A histidine stands out from a helix of our target, a MarR family transcriptional regulator from Streptomyces. Arginines and threonines flank it, and a nearby loop adds serines, prolines and another arginine. The binder is a helical minibinder of 93 residues. Structures and outcomes here are computed rather than measured, so every effect on binding, however believable, remains a prediction.

Target sequence: MTLMETPQTPGGEETLTIPKLAARAGVSRTLVHRLATNPAEGWPAPRFRPGSSRPEYPVAWFDTYWAQRQARITQGRCTDLQRGPDGA

Starting binder: SLDRMMDEVAALFPDDEDIDSFFQLFLIAENIKANGGKSGAAEDLRNIPKSLIRRILKRVREKARIKMKKAGEEELLSSFLRLVDDFERDVLQ

Backbone model:
Amino acid sequence: MTLMETPQTPGGEETLTIPKLAARAGVSRTLVHRLATNPAEGWPAPRFRPGSSRPEYPVAWFDTYWAQRQARITQGRCTDLQRGPDGA
Amino acid sequence: SLDRMMDEVAALFPDDEDIDSFFQLFLIAENIKANGGKSGAAEDLRNIPKSLIRRILKRVREKARIKMKKAGEEELLSSFLRLVDDFERDVLQ
């Protein structure tokens, strides 16, 4: 714990761009671009760094969103029993 | 297919701001067309300054020509530039 590492994010919220969110989820960038631009997916309003036209989204929100989306794809059957590596 | 081409382009530009911005603009426009103009994104697209869009498209074309020619992706380049040209016509003209 060093004095040089005081929190620098107003509101305490980390954000990432779409390519970084896609890398985080291990999926194609195109898929995440499509999800972020689809109103039915309920993404939050994008945030922009000063001078940038590239949207960023809260990481904590995305992690929850992604987990819920993956659970819907598996129809909820993987909620607590097989959440490891593939089938482990 | 369109998604396959976008994946191929993205692989050549893993974290490029102009390519990323273009993909967002393009897919917003596609969503507007798919929803008959009922998407909330239609308002967002109209509110983006046209001069900003033109600068993004100029840089996207320049980067695509350099990167894709070096990679020997002439067919990808031709298809991608057509996509950019079609987007420009639909949105700016």
């Amino acid at each position: 714990m060093t004095l040089m590492e005081t929190p620098q994010t107003p509101g305490g919220e980390e954000t990432l761009t779409i390519p970084k969110l896609a890398a985080r989820a291990g999926v194609s960038r195109t898929l995440v671009h499509r999800l972020a631009t689809n109103p039915a997916e309920g993404w939050p309003a994008p945030r922009f760094r000063p001078g940038s036209s590239r949207p960023e989204y809260p990481v904590a929100w995305f992690d929850t969103y992604w987990a819920q989306r993956q659970a819907r794809i598996t129809q909820g059957r993987c909620t607590d029993l097989q959440r490891g590596p593939d089938g482990a | 297919s369109l998604d396959r081409m976008m994946d191929e382009v993205a692989a050549l530009f893993p974290d490029d701001e102009d390519i990323d911005s273009f993909f967002q603009l393009f897919l917003i426009a596609e969503n507007i067309k798919a929803n008959g103009g009922k998407s909330g994104a239609a308002e967002d697209l109209r509110n983006i300054p046209k001069s900003l869009i033109r600068r993004i498209l100029k840089r996207v074309r320049e980067k695509a020509r350099i990167k894709m020619k070096k990679a020997g992706e002439e067919e990808l380049l031709s298809s991608f530039l057509r996509l950019v040209d079609d987007f420009e016509r639909d949105v700016l003209q």

Each design mutates the parent sequence, meaning the best binder so far, and is ranked against it.

Consider L27P first. Binder Leu27, in helix 2, rests against target His33, Arg34 and Thr37. With L27P, the binder is predicted to grip the target far worse. No reliable bound arrangement emerges, probably because proline both strains the helix and removes leucine's packing surface.

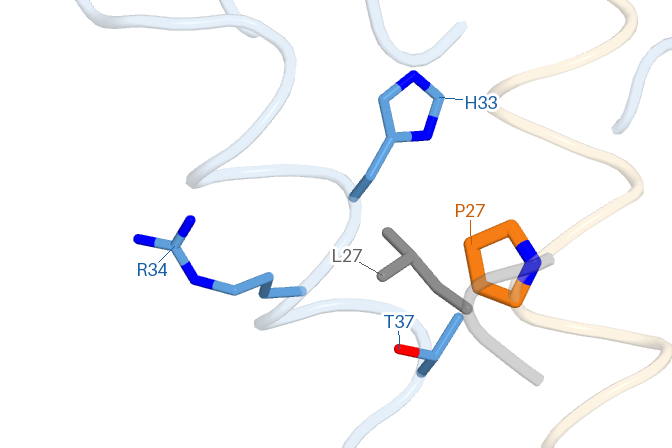
L27P, with the old side chain in gray, the new one in orange, and target His33, Arg34 and Thr37 in blue. These views use one predicted model apiece and draw its polar contacts as dashes; the description keeps to bonds found in a majority of the models.

I19D changes a helix 2 isoleucine that only grazes target Arg29. Our model estimates that it diminishes binding. The binder cannot be placed with confidence, and since Ile19 has so little target contact, its role may be to support the binder's own fold.

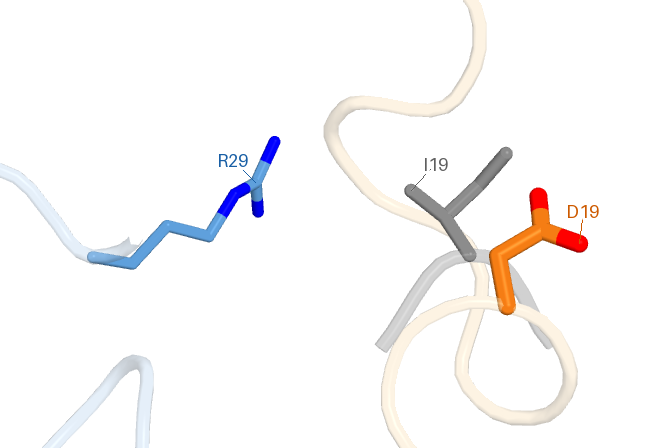
I19D beside target Arg29.

D20H replaces an aspartate that lies against target Pro19, hydrogen-bonds to His33 and forms a salt bridge with Arg54. The predicted effect on binding, judged against the parent sequence, is a reduction. The docking becomes uncertain, plausibly because a mostly neutral histidine cannot pair with arginine as a carboxylate does.

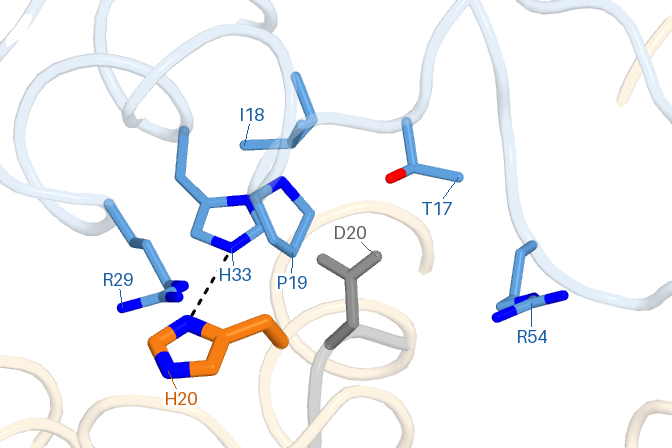
D20H among target Pro19, Arg29, His33 and Arg54.

L27H returns to the leucine covering target His33, Arg34 and Thr37. With histidine here, the binder is expected to hold far less well. Again there is no dependable complex. Histidine lacks proline's backbone constraint, which suggests that leucine's shape and nonpolar character matter in themselves.

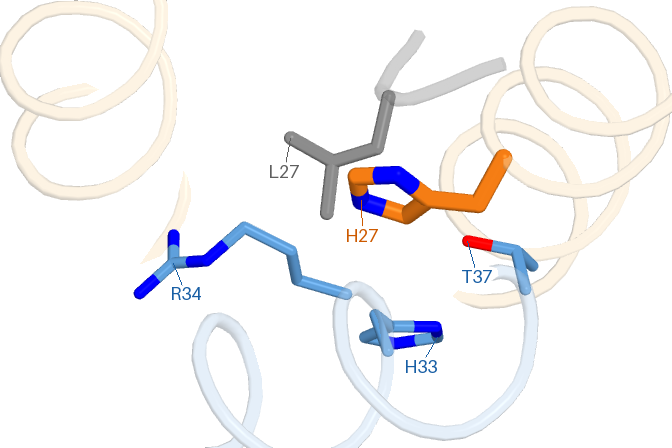
L27H facing target His33, Arg34 and Thr37.

N31R alters a helix 2 asparagine that hydrogen-bonds to the backbone of target Thr37. Our model estimates that binding weakens. The arginine instead bonds to target Asn38 and lies along Asn38 and Pro39, apparently a poor exchange for the short backbone link.

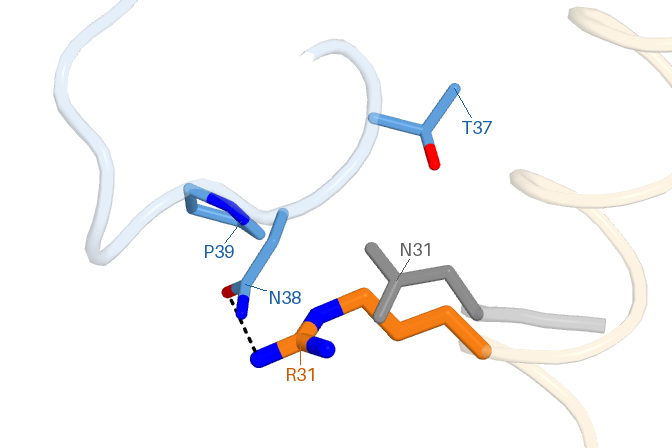
N31R with target Thr37, Asn38 and Pro39.

Q24H concerns a helix 2 glutamine that touches target Ile18 and Pro55 and hydrogen-bonds to His33. The computed effect on binding is a large improvement, and Q24H enters the parent sequence. The histidine rests on target Pro55, while binder Ser21 gains contact with target Ser53 and a bond to the Arg54 backbone. The compact ring may seat the helix better against that loop.

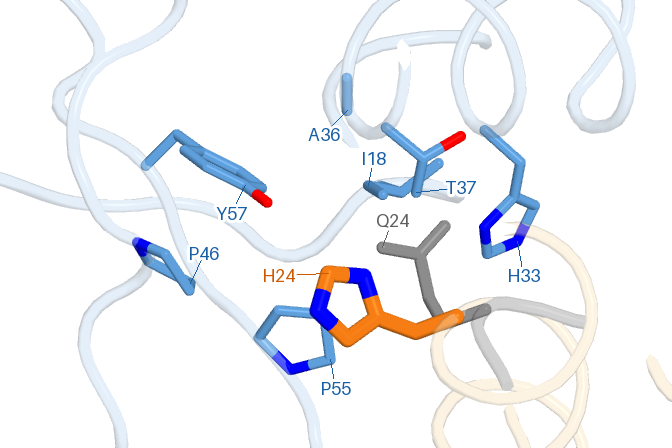
Q24H amid target Ile18, His33, Pro55 and Tyr57.

In M6S+E17H+H24W, the outgoing Met6 of helix 1 touches target Thr30, Glu17 of helix 2 meets target Ser52 and Arg54, and His24 leans on target Pro55. With these mutations, the predicted grip is far worse. Yet binder Ser6, His17 and Trp24 hydrogen-bond to target Thr30, Arg54 and Tyr57 respectively, and the tryptophan reaches Pro46 and Phe48. New contacts do not guarantee a better design, and no single mutation can be blamed.

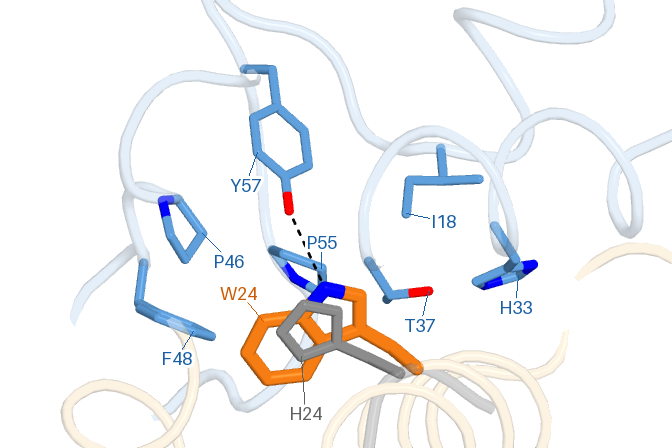
H24W with target Pro46, Phe48, Pro55 and Tyr57.

D16E+F23V+N31Y changes a loop aspartate near target Arg54, a helix 2 phenylalanine against target His33, and an asparagine that now only skims target Thr37 to Pro39. Our model estimates sharply diminished binding. The valine still meets target His33 and the tyrosine covers Asn38 and Pro39, but binder Met6 leaves target Thr30. Losing the phenylalanine's bulk is one possible cause.

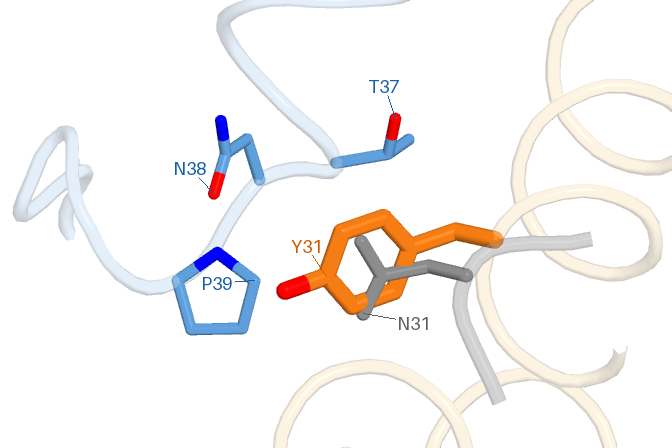
N31Y beside target Thr37, Asn38 and Pro39.

D3Q+D16Y+F23H replaces a helix 1 aspartate salt-bridged to target Arg34, along with the same neighbors of target Arg54 and His33. Against the parent sequence, the predicted effect is a large reduction in binding. No trustworthy pose results; lost charge pairing and a more polar position 23 could both contribute.

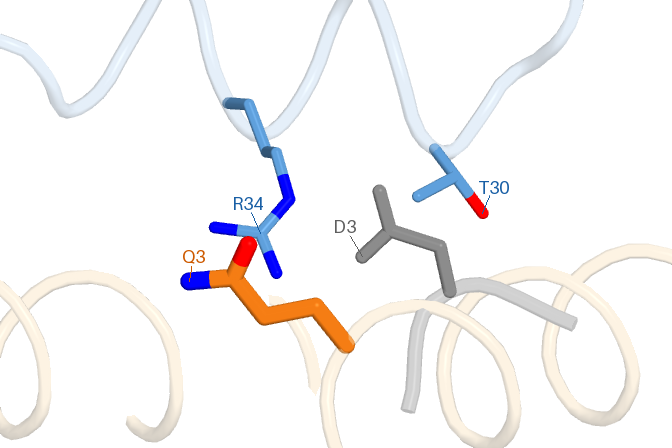
D3Q near target Thr30 and Arg34, with the variant laid onto the earlier design's pose.

L52E moves to helix 4, where the leucine scarcely reaches target Ser53. With L52E, the binder is predicted to grip better, and the mutation is kept. The glutamate hydrogen-bonds to target Ser53, while binder Ser21 gives up its bond to that residue. A polar partner seems to suit this serine better than a hydrocarbon does.

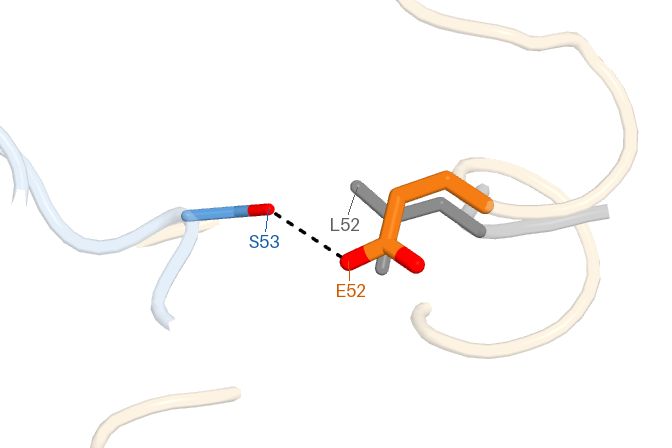
L52E next to target Ser53.

A10Q+L27N+I28Q changes a helix 1 alanine against target Arg29, the leucine over target His33, Arg34 and Thr37, and a helix 2 isoleucine on Thr37. Our model estimates that binding falls. All three positions keep their partners, and binder Gln10 adds bonds to target Thr30 and His33, but binder Asp20 loses a salt bridge that the parent makes with target Arg29. Burying polar amides may cost more than the new bonds repay.

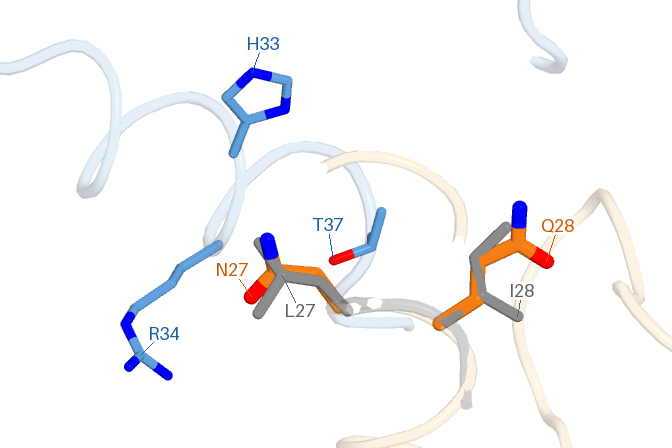
L27N+I28Q against target His33, Arg34 and Thr37.

F13V+E17W+N31T replaces a loop phenylalanine whose backbone bonds to target Arg29, the glutamate bonded to target Ser52, and the asparagine bonded to target Thr37. The modelled effect on binding is a steep reduction. Both backbone links survive, but the tryptophan lies on target Ser53 and Arg54 without the Ser52 bond, and binder Asp20 stops packing against Arg54. Crowding at this loop is a possible explanation.

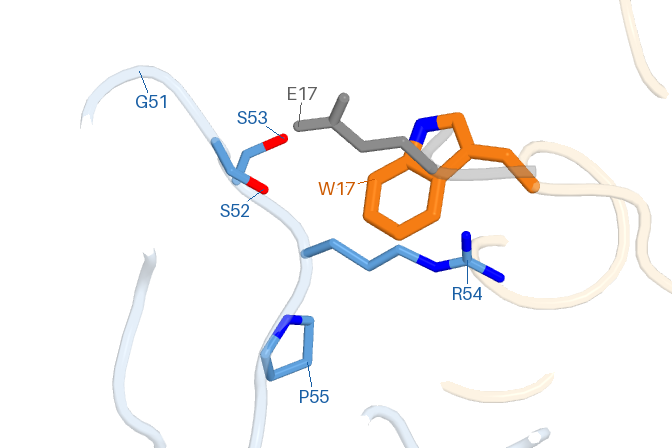
E17W along the target loop from Gly51 to Pro55.

F23L+H24L+L27T alters the helix 2 face that meets target His33, Arg34, Thr37 and Pro55. With this set, the binder is expected to grip far worse. The new leucines retain target His33 and Pro55, but the threonine reaches only His33, and binder Ser21 loses its bond to the target Arg54 backbone. Thinner packing probably contributes.

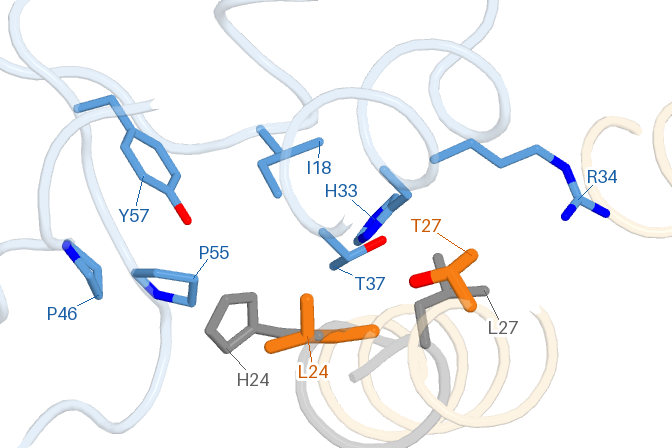
H24L+L27T with target His33, Arg34, Thr37 and Pro55.

G40P changes a helix 3 glycine that brushes target Pro39. Our model estimates essentially unchanged binding, so the parent sequence stays. The proline and binder Asn31 both settle against target Pro39, a contact that seems to add little.

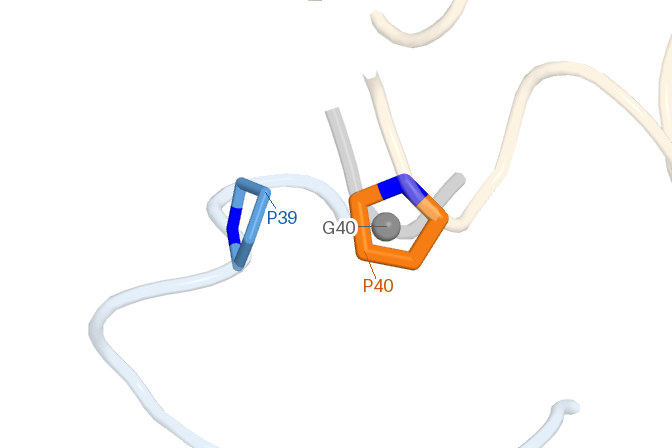
G40P opposite target Pro39.

L2Y+D20Y+H24V replaces a helix 1 leucine at the fringe of target Arg34, the aspartate bridging target Arg29 and Arg54, and the histidine on target Pro55. The predicted effect on binding is a large reduction. The binder finds no convincing placement, consistent with a need for its Asp20 and His24, though the effects cannot be separated.

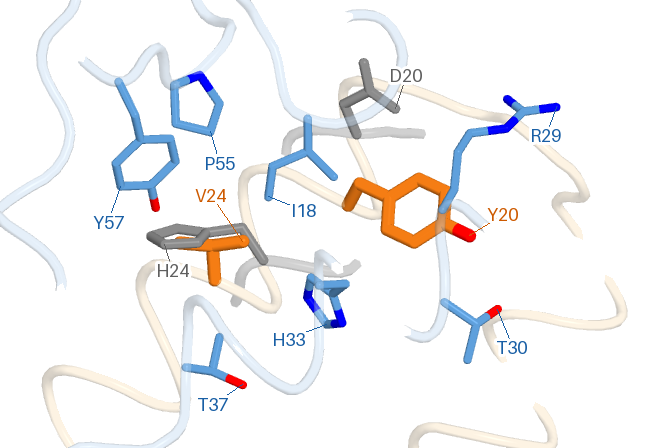
D20Y+H24V with target Ile18, Arg29, His33 and Pro55.

A11Q+D15Q+E17Y changes a helix 1 alanine with no lasting target contact, a loop aspartate paired with target Arg54, and the glutamate at target Ser52 and Arg54. With these, the computed grip is worse. Neither glutamine holds the target steadily, the tyrosine merely rests on Arg54, and binder Asp20 also loses its Arg54 salt bridge. Removing acids around this arginine is the likely cost.

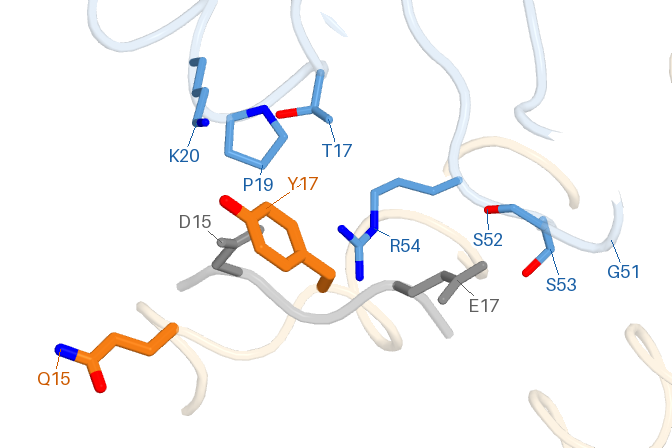
D15Q+E17Y near target Ser52, Ser53 and Arg54.

A10F+G40P+D44T replaces the alanine against target Arg29 and two helix 3 residues that lightly touch target Pro39 and Pro46. Our model estimates that the combination boosts binding, and all three are kept. The phenylalanine spans target Arg29 and His33, while binder Phe23 loses its His33 contact. The threonine meets target Pro46 and Phe48, and the proline has no stable partner. Since G40P alone is neutral, the gain plausibly involves new packing at position 10, position 44 or both.

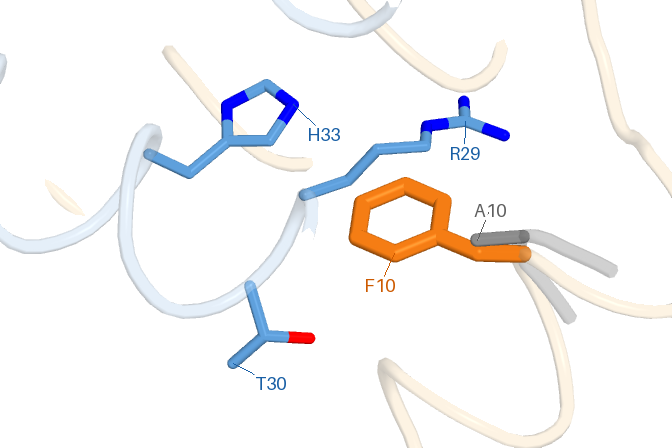
A10F with target Arg29, Thr30 and His33.

The best design overall carries A10F+Q24H+G40P+D44T+L52E. It has a confidently modelled interface and is predicted to bind far better than the start.

Final binder: SLDRMMDEVFALFPDDEDIDSFFHLFLIAENIKANGGKSPAAETLRNIPKSEIRRILKRVREKARIKMKKAGEEELLSSFLRLVDDFERDVLQ

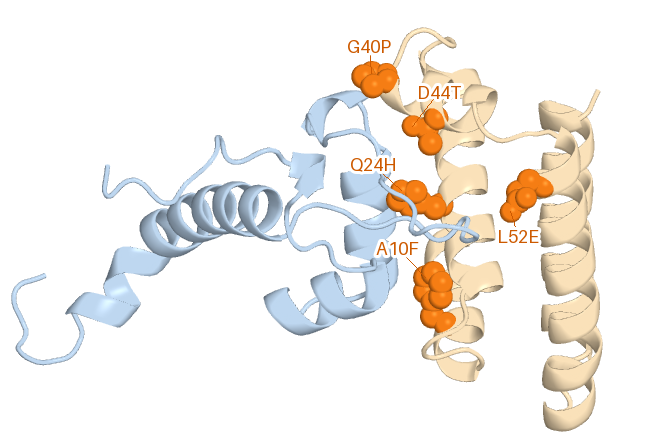
The final complex, with the target in pale blue, the binder in pale orange, and side chains that differ from the start as orange spheres.

What, then, does this target want? The predictions favor an interface built on binder helix 2. Histidine at position 24 sits among target Ile18, His33, Thr37, Pro55 and Tyr57 in the final model, and leucine at 27 covers target His33, Arg34 and Thr37. Acids are preferred opposite the arginines: binder Asp20 for target Arg29 and Arg54 and, on evidence from combined mutations only, binder Asp3 for target Arg34 and binder Asp15 and Glu17 around target Arg54.

At the edges, the predictions favor binder Glu52 bonding to target Ser53, binder Asn31 at the target Thr37 backbone and, tentatively, packing from binder Phe10 and Thr44. They disfavor proline or polar side chains at position 27, aspartate at 19, arginine at 31, and the loss of the acids that face the target's arginines.